Interviewer: The target is bacterial diadenosine tetraphosphate (Ap4A) hydrolase: MKKKECIFCLKKENEFVLENKLAAAFWDAHPVSKGHLLIITKEHKDNFFELDDAEVLAINSLLRAGKKMLLKKYQPAGFNIGINVGKTAGQTVMHCHIHLIPRYLGDVPDPRGGIRKMLPAAHK

The starting binder is a nanobody: QLQLVESGGGLVQAGGSMRLSCAASRNIDDYNFGWHRQAPGKQRELVAKINRVAALYADSVKGRFTISRDNTKNTVYLQMNSLKVEDTAVYYCAAINIFTGKEYWGQGTQVTVSS

Co-folded model of the target and the binder:
Amino acid sequence: MKKKECIFCLKKENEFVLENKLAAAFWDAHPVSKGHLLIITKEHKDNFFELDDAEVLAINSLLRAGKKMLLKKYQPAGFNIGINVGKTAGQTVMHCHIHLIPRYLGDVPDPRGGIRKMLPAAHK
Amino acid sequence: QLQLVESGGGLVQAGGSMRLSCAASRNIDDYNFGWHRQAPGKQRELVAKINRVAALYADSVKGRFTISRDNTKNTVYLQMNSLKVEDTAVYYCAAINIFTGKEYWGQGTQVTVSS
Repeated sequence: MKKKECIFCLKKENEFVLENKLAAAFWDAHPVSKGHLLIITKEHKDNFFELDDAEVLAINSLLRAGKKMLLKKYQPAGFNIGINVGKTAGQTVMHCHIHLIPRYLGDVPDPRGGIRKMLPAAHK
Repeated sequence: QLQLVESGGGLVQAGGSMRLSCAASRNIDDYNFGWHRQAPGKQRELVAKINRVAALYADSVKGRFTISRDNTKNTVYLQMNSLKVEDTAVYYCAAINIFTGKEYWGQGTQVTVSS
């Protein structure tokens, strides 16, 4: 089901870079790296833990296709894949979305720790 | 510039089949494709689309039409089966560059389904 007030439910089909029956991918409007993709469910689900198995598989298929596409186009050296679940973890749009973030050599001075750095006081 | 040339249209009796082809002027790996149609007096509507992952269809053609792509031949196809008079339209091939969002359109091919 789509919600009229949800900005991801309102995404038009011509904005989808990749899609299948249950999921779609589009360019993040505020990318943190070149080729930053968002992958969403087509139905409105608040977060990742509300997805059924078919939706999870649909997202995984787009993650793999997105990785292949980005490798061919931009030759990133790695990726971060992340999901913010809940307001406390930084989710701001309450429609399930997965970040696929290409990483490039030298994009930060020290990339060690990766996702662990989202809590800076815990990472030295 | 990507150029698209449709072929395969014509006259066909209801219940018949027809295959449209869309030949592209260069490698199509970086493009998503769609077939659209426009009947007289109506707005252009999406019939089928295909990306690197999947093909998707309008409800009015599901089970009857199949979109496919052959990247080695730089060609996209629309197989149309169980044709109805309501399928009569000019059919257009469209491409969108995945990375730039730029759209390209063919000139269209007439499909006429007679009863």

Where do they meet?

Designer: The nanobody covers the target's strand at V17 to E19, nearby W27, and a helical face carrying L62, M69 and K72 to Y74. Numbering runs sequentially along each chain, with no antibody scheme. All structures and binding outcomes here are computed rather than measured. Each candidate is compared with the template, the best design so far.

Interviewer: What do N51D and R52L do in CDR2?

Designer: Predicted affinity falls sharply. In the template, N51 rests against target L18 and hydrogen-bonds to the E19 backbone, while the binder's R52 lies on target L18 and M69. An aspartate may be unwelcome beside acidic E19, but the candidate has no reliable pose to confirm that.

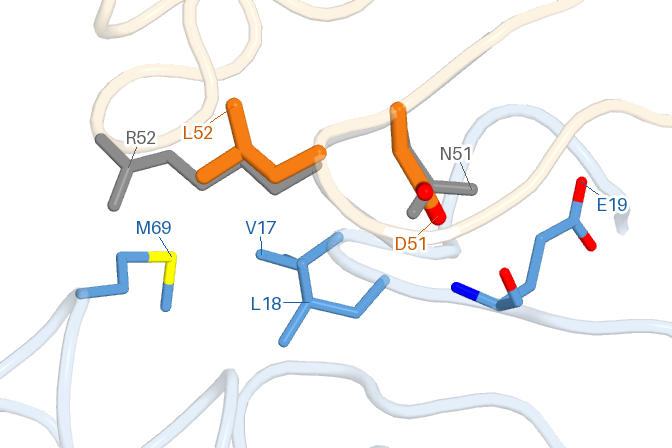
N51D and R52L overlaid on the template's pose, with old side chains gray, new ones orange, and target V17, L18, E19 and M69 blue. Only one of the repeated predictions is pictured each time, with dashes for its possible hydrogen bonds; the description keeps to bonds found in a majority of the models.

Interviewer: And L56D with F99L?

Designer: The predicted effect is strongly negative. CDR2's L56 normally touches target E19, and CDR3's F99 sits among target W27, M69, K73 and Y74. The new contacts are uncertain, though charge repulsion and loss of the aromatic ring could both contribute.

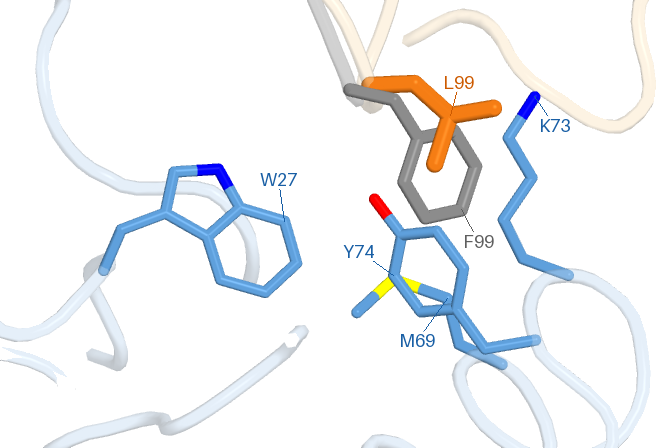
F99L overlaid on the template's pose, among target W27, M69, K73 and Y74.

Interviewer: What about N51S alone?

Designer: Predicted affinity is lower. Serine keeps the hydrogen bond to the target's E19 backbone but leaves L18, and binder R52, I98 and F99 all lose their packing against target M69. New contacts elsewhere, including a salt bridge from binder D30 to target K73, apparently do not compensate.

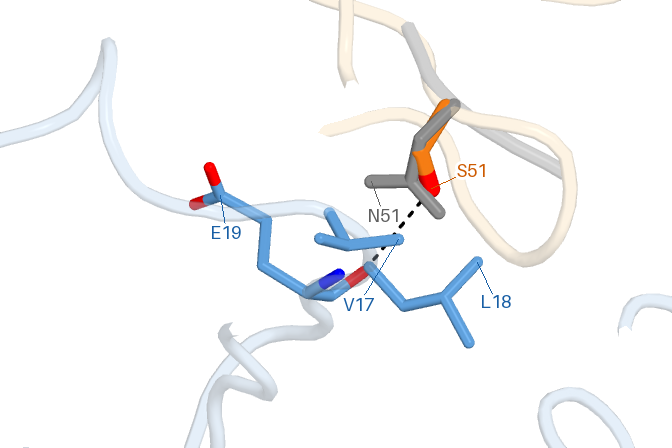
N51S beside target V17, L18 and E19.

Interviewer: How does K49R fare?

Designer: It is heavily disfavored by the calculation on this template. K49, in CDR2, forms salt bridges with target E13 and E19. Arginine retains the charge but yields no dependable pose, so the contacts leave this unexplained.

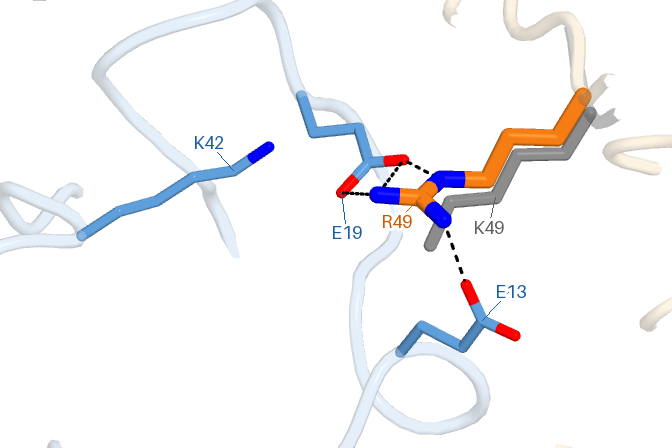
K49R with target E13, E19 and K42.

Interviewer: What happens with N51K and V53Y?

Designer: They bring a large predicted loss. Binder N51 fits against the target's strand, and V53 against target L62. Both replacements are bigger and may crowd the surface, although their placement is unresolved.

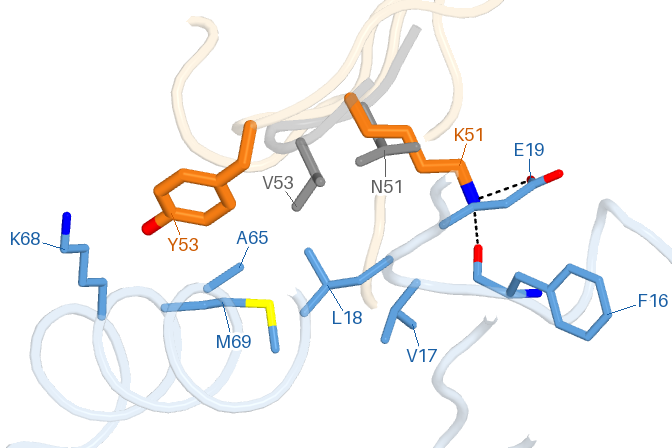
N51K and V53Y near target L18, E19, A65 and M69.

Interviewer: And A54G with L56F?

Designer: Predicted affinity falls. Alanine lies against target N20, whereas glycine only grazes E19. Phenylalanine covers both target residues, but binder K49 stops packing against E19. The larger ring may not make up for these lost contacts.

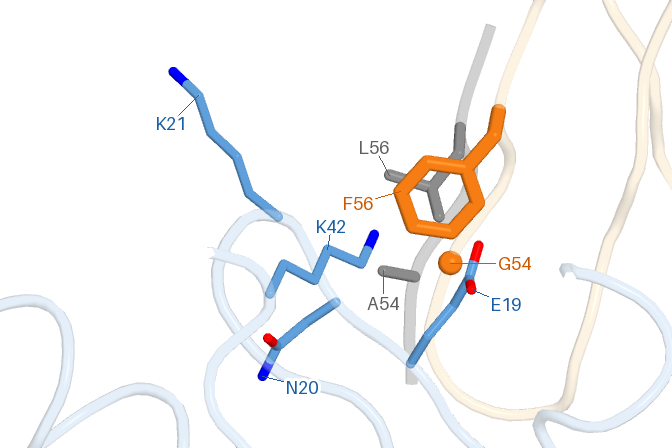
A54G and L56F near target E19, N20 and K21.

Interviewer: Suppose N32L accompanies R52V?

Designer: Predicted affinity is much lower. In CDR1, leucine still touches target V17, but its side chain cannot make asparagine's hydrogen bond to that backbone. Valine merely brushes target L18 and A65, giving up arginine's packing on L18 and M69. Either loss could matter.

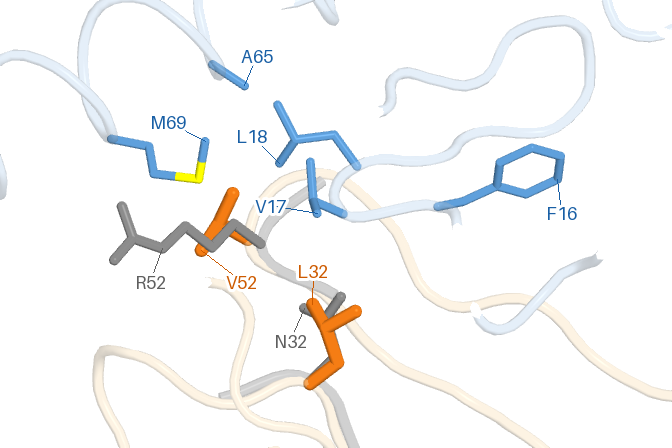
N32L and R52V with target V17, L18, A65 and M69.

Interviewer: What about L56D with I96V?

Designer: The calculation strongly disfavors the pair, and no trustworthy pose emerges. CDR3's I96 only skims target N14 in the template, so I suspect the aspartate, which puts a negative charge where leucine meets target E19. Its effect is not isolated, however.

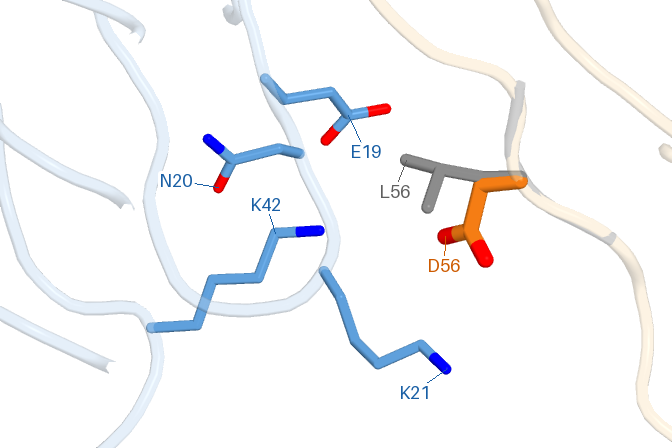
L56D overlaid on the template's pose, near target E19, N20, K21 and K42.

Interviewer: How about V53N and A54K?

Designer: Predicted affinity drops steeply. Small nonpolar side chains facing target L62 and N20 give way to an amide and a long cation. The resulting geometry is unclear, but burying such groups without partners is generally costly.

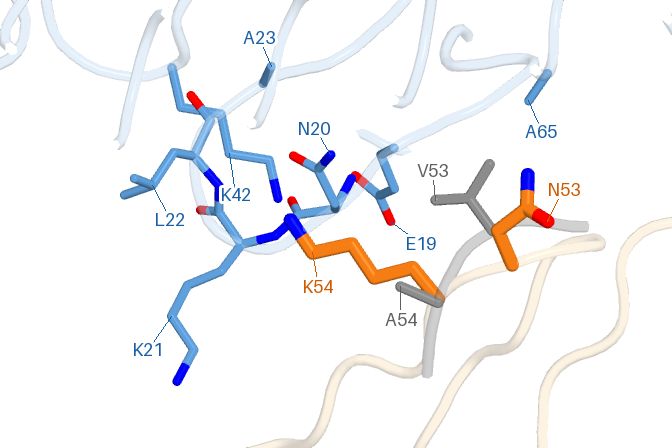
V53N and A54K overlaid on the template's pose, near target N20, K21 and A65.

Interviewer: And K49G with R52I?

Designer: The predicted loss is large, with no settled pose. Glycine cannot form lysine's salt bridges to target E13 and E19, and branched isoleucine may fit target L18 and M69 less well than arginine's flexible stem.

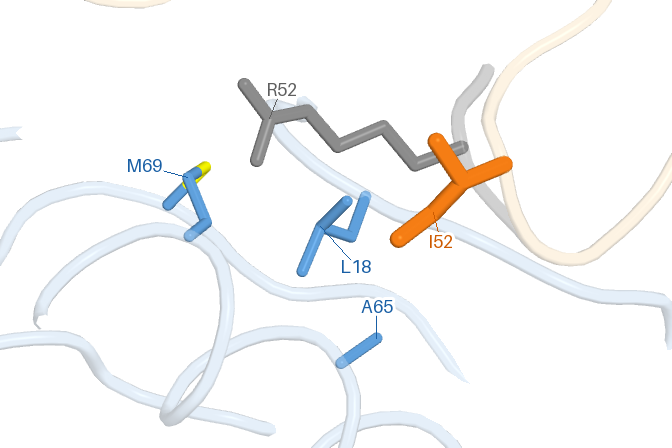
R52I overlaid on the template's pose, beside target L18, A65 and M69.

Interviewer: What does L56K do by itself?

Designer: Its predicted effect is very negative. Lysine might seem a natural partner for target E19, yet the candidate cannot be placed reliably. Leucine's compact nonpolar shape probably suits this spot better than either charge.

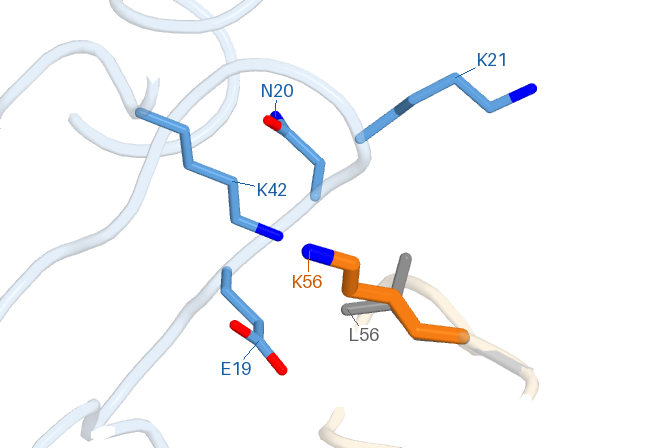
L56K overlaid on the template's pose, near target E19, K21 and K42.

Interviewer: What about R52L with A54S?

Designer: Predicted affinity rises, and this candidate becomes the template. Leucine preserves the packing on target L18 and M69, while serine's hydroxyl adds a hydrogen bond to the E19 backbone. Binder D30 also gains a salt bridge to target K73. Neither substitution can be credited alone.

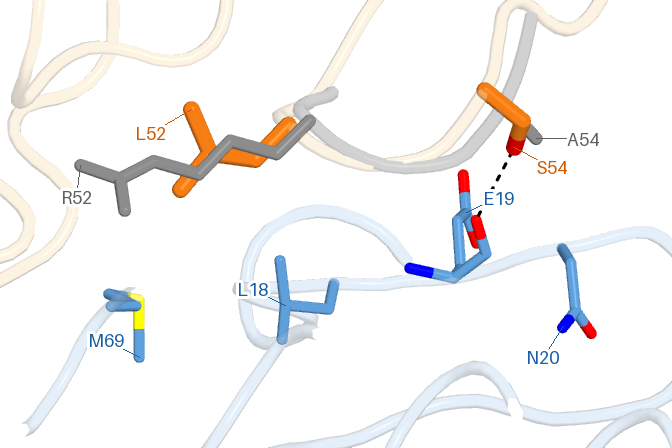
R52L and A54S with target L18, E19, N20 and M69.

Interviewer: How do V53G and S54R fare?

Designer: Predicted affinity is far lower. They remove valine's contact with target L18 and L62 and the hydroxyl that bonds to the target's E19 backbone. Glycine may also loosen the loop, though the new arrangement is uncertain.

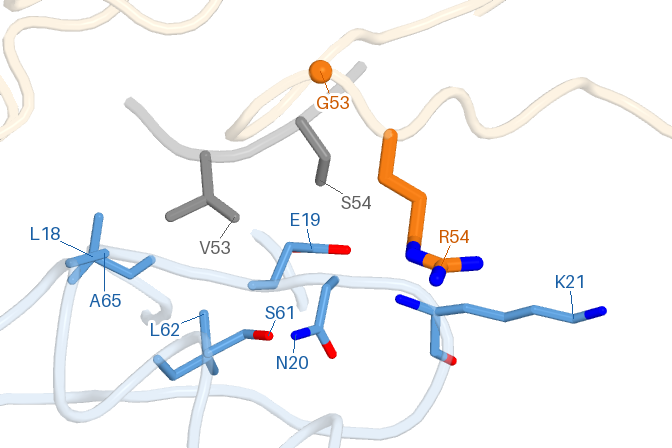
V53G and S54R near target L18, E19, N20 and L62.

Interviewer: And K49R with L52R?

Designer: This pair is strongly disfavored by the calculation. In the template, K49 bridges to target E13 and E19, and L52 covers target L18 and M69. Arginine could in principle fill either role, and without a credible pose the cause stays open.

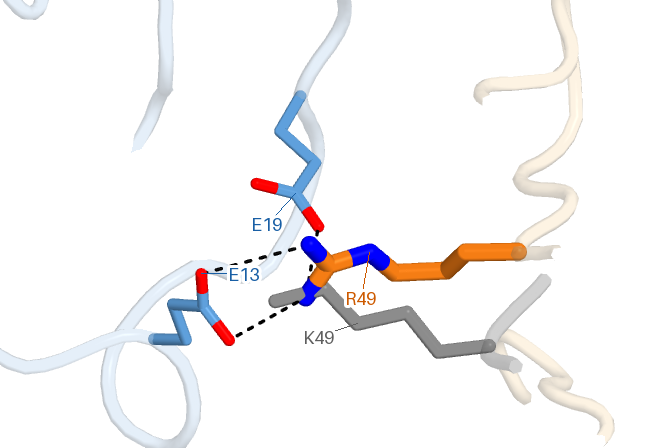
K49R beside target E13 and E19.

Interviewer: What happens with L52R and G101R?

Designer: There is a predicted gain, and both enter the template. R52 touches target M69 but leaves L18, and binder D30 loses its salt bridge. In CDR3, where glycine has no steady contact, R101 hydrogen-bonds to the target's N14 backbone and lies against E15. That added reach plausibly outweighs the losses.

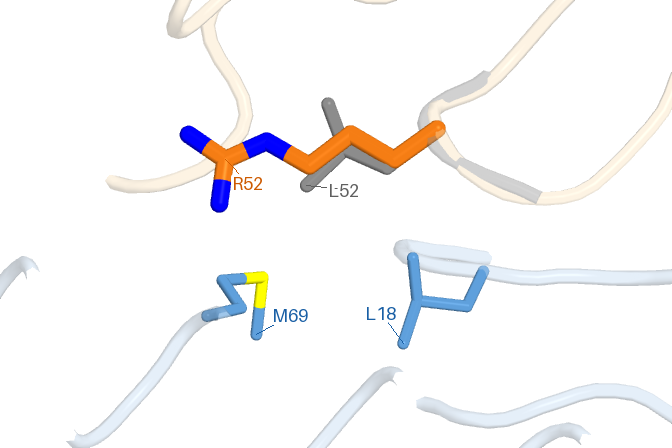
L52R beside target L18 and M69.

Interviewer: How about S54Y with E103Y?

Designer: Predicted affinity falls a long way. The tyrosines rest on target N20 and N14 respectively, sacrificing hydrogen bonds to the E19 backbone and N14. Binder V53 shifts from target L18 and L62 to A65, and binder R52 nears the target's like-charged K72. The added bulk may displace CDR2.

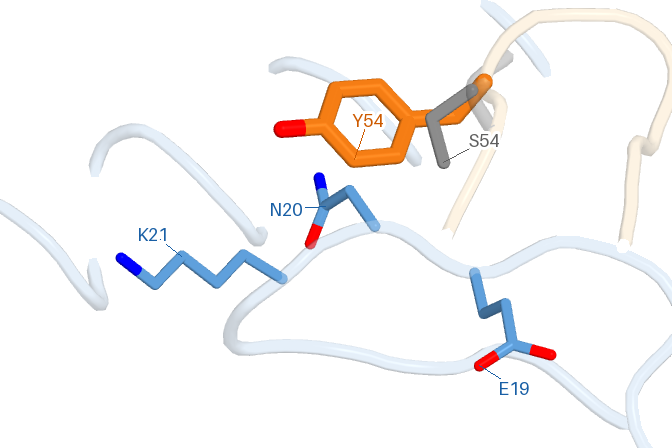
S54Y with target E19, N20 and K21.

Interviewer: And R101Y?

Designer: The predicted effect is sharply negative. No convincing pose is available, but a rigid, neutral ring may be unable to reproduce arginine's contacts with the target's N14 backbone and acidic E15.

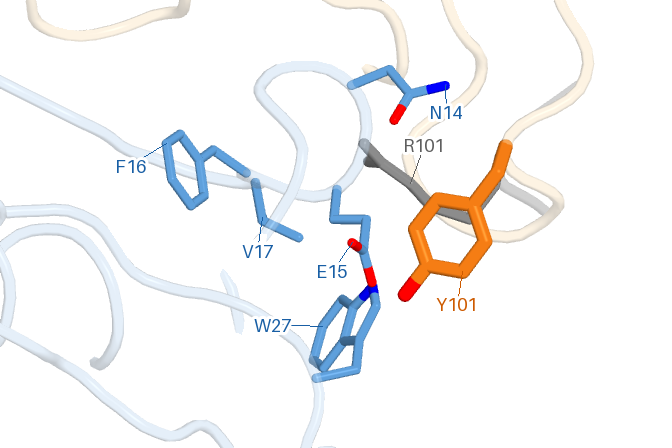
R101Y overlaid on the template's pose, near target N14, E15 and W27.

Interviewer: What does K49R do on this template?

Designer: Predicted affinity is higher, so it is carried forward. Arginine keeps the salt bridge to target E19 and trades the one to E13 for packing, despite approaching the target's positive K42. Binder framework residue L46 now meets target E13, and binder R101 reaches target W27. This candidate differs from the K49R and L52R candidate only by G101R, so the benefit appears to depend on R101.

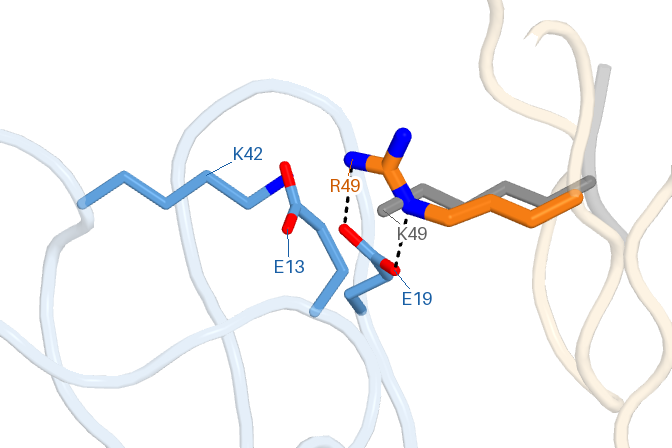
K49R among target E13, E19 and K42.

Interviewer: What about N51R?

Designer: It gives a large predicted loss. Arginine gains a salt bridge to target E19 and a hydrogen bond to the E13 backbone, but abandons asparagine's contacts with L18 and the E19 backbone. Binder N32 loses its bond to the target's F16 backbone, and binder V53 leaves target L18 and L62. The charge pairing seems to come at the expense of the surrounding fit.

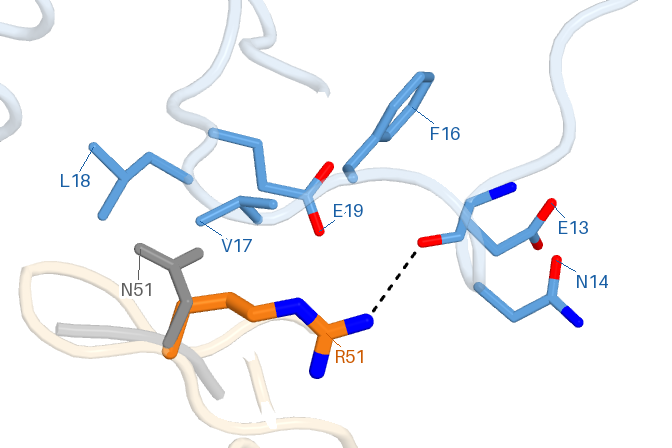
N51R near target E13, F16, L18 and E19.

Interviewer: Which design ranks highest overall?

Designer: The one carrying K49R, A54S and G101R, with predicted affinity far above the start: QLQLVESGGGLVQAGGSMRLSCAASRNIDDYNFGWHRQAPGKQRELVARINRVSALYADSVKGRFTISRDNTKNTVYLQMNSLKVEDTAVYYCAAINIFTRKEYWGQGTQVTVSS

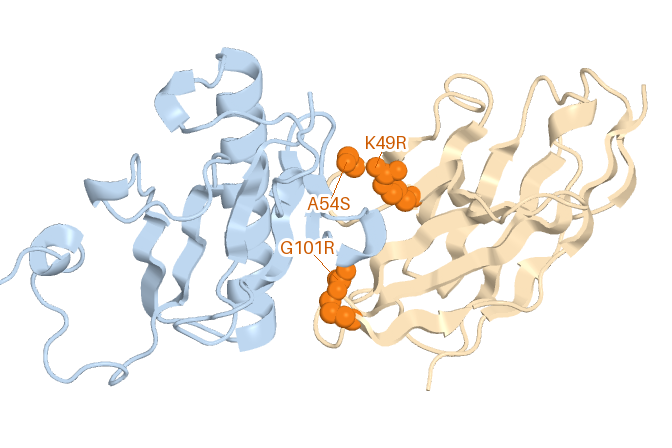
The final complex, with the target pale blue, the binder pale orange, and side chains differing from the start as orange spheres.

Interviewer: What does this target want from a binder?

Designer: The predictions favor small polar side chains that hydrogen-bond to the target's backbone from F16 to E19, as binder N32, N51 and S54 do. Around them, the binder's nonpolar V53 covers target L18 and L62, its L56 meets target E19, and its I98 and aromatic F99 cover target V17 and the patch around W27. Binder position 52 can reach target M69 with either leucine or arginine.

They also favor positive side chains at binder positions 49 and 101, facing the target's E13, E15 and E19, with arginine at 49 preferred only alongside R101. Binder D29 pairs with target K72, though no substitution tests it. The predictions argue against charge at binder positions 51 and 56, bulk at 54, and giving up backbone hydrogen bonds for extra packing, with the caution that much of this evidence comes from paired substitutions.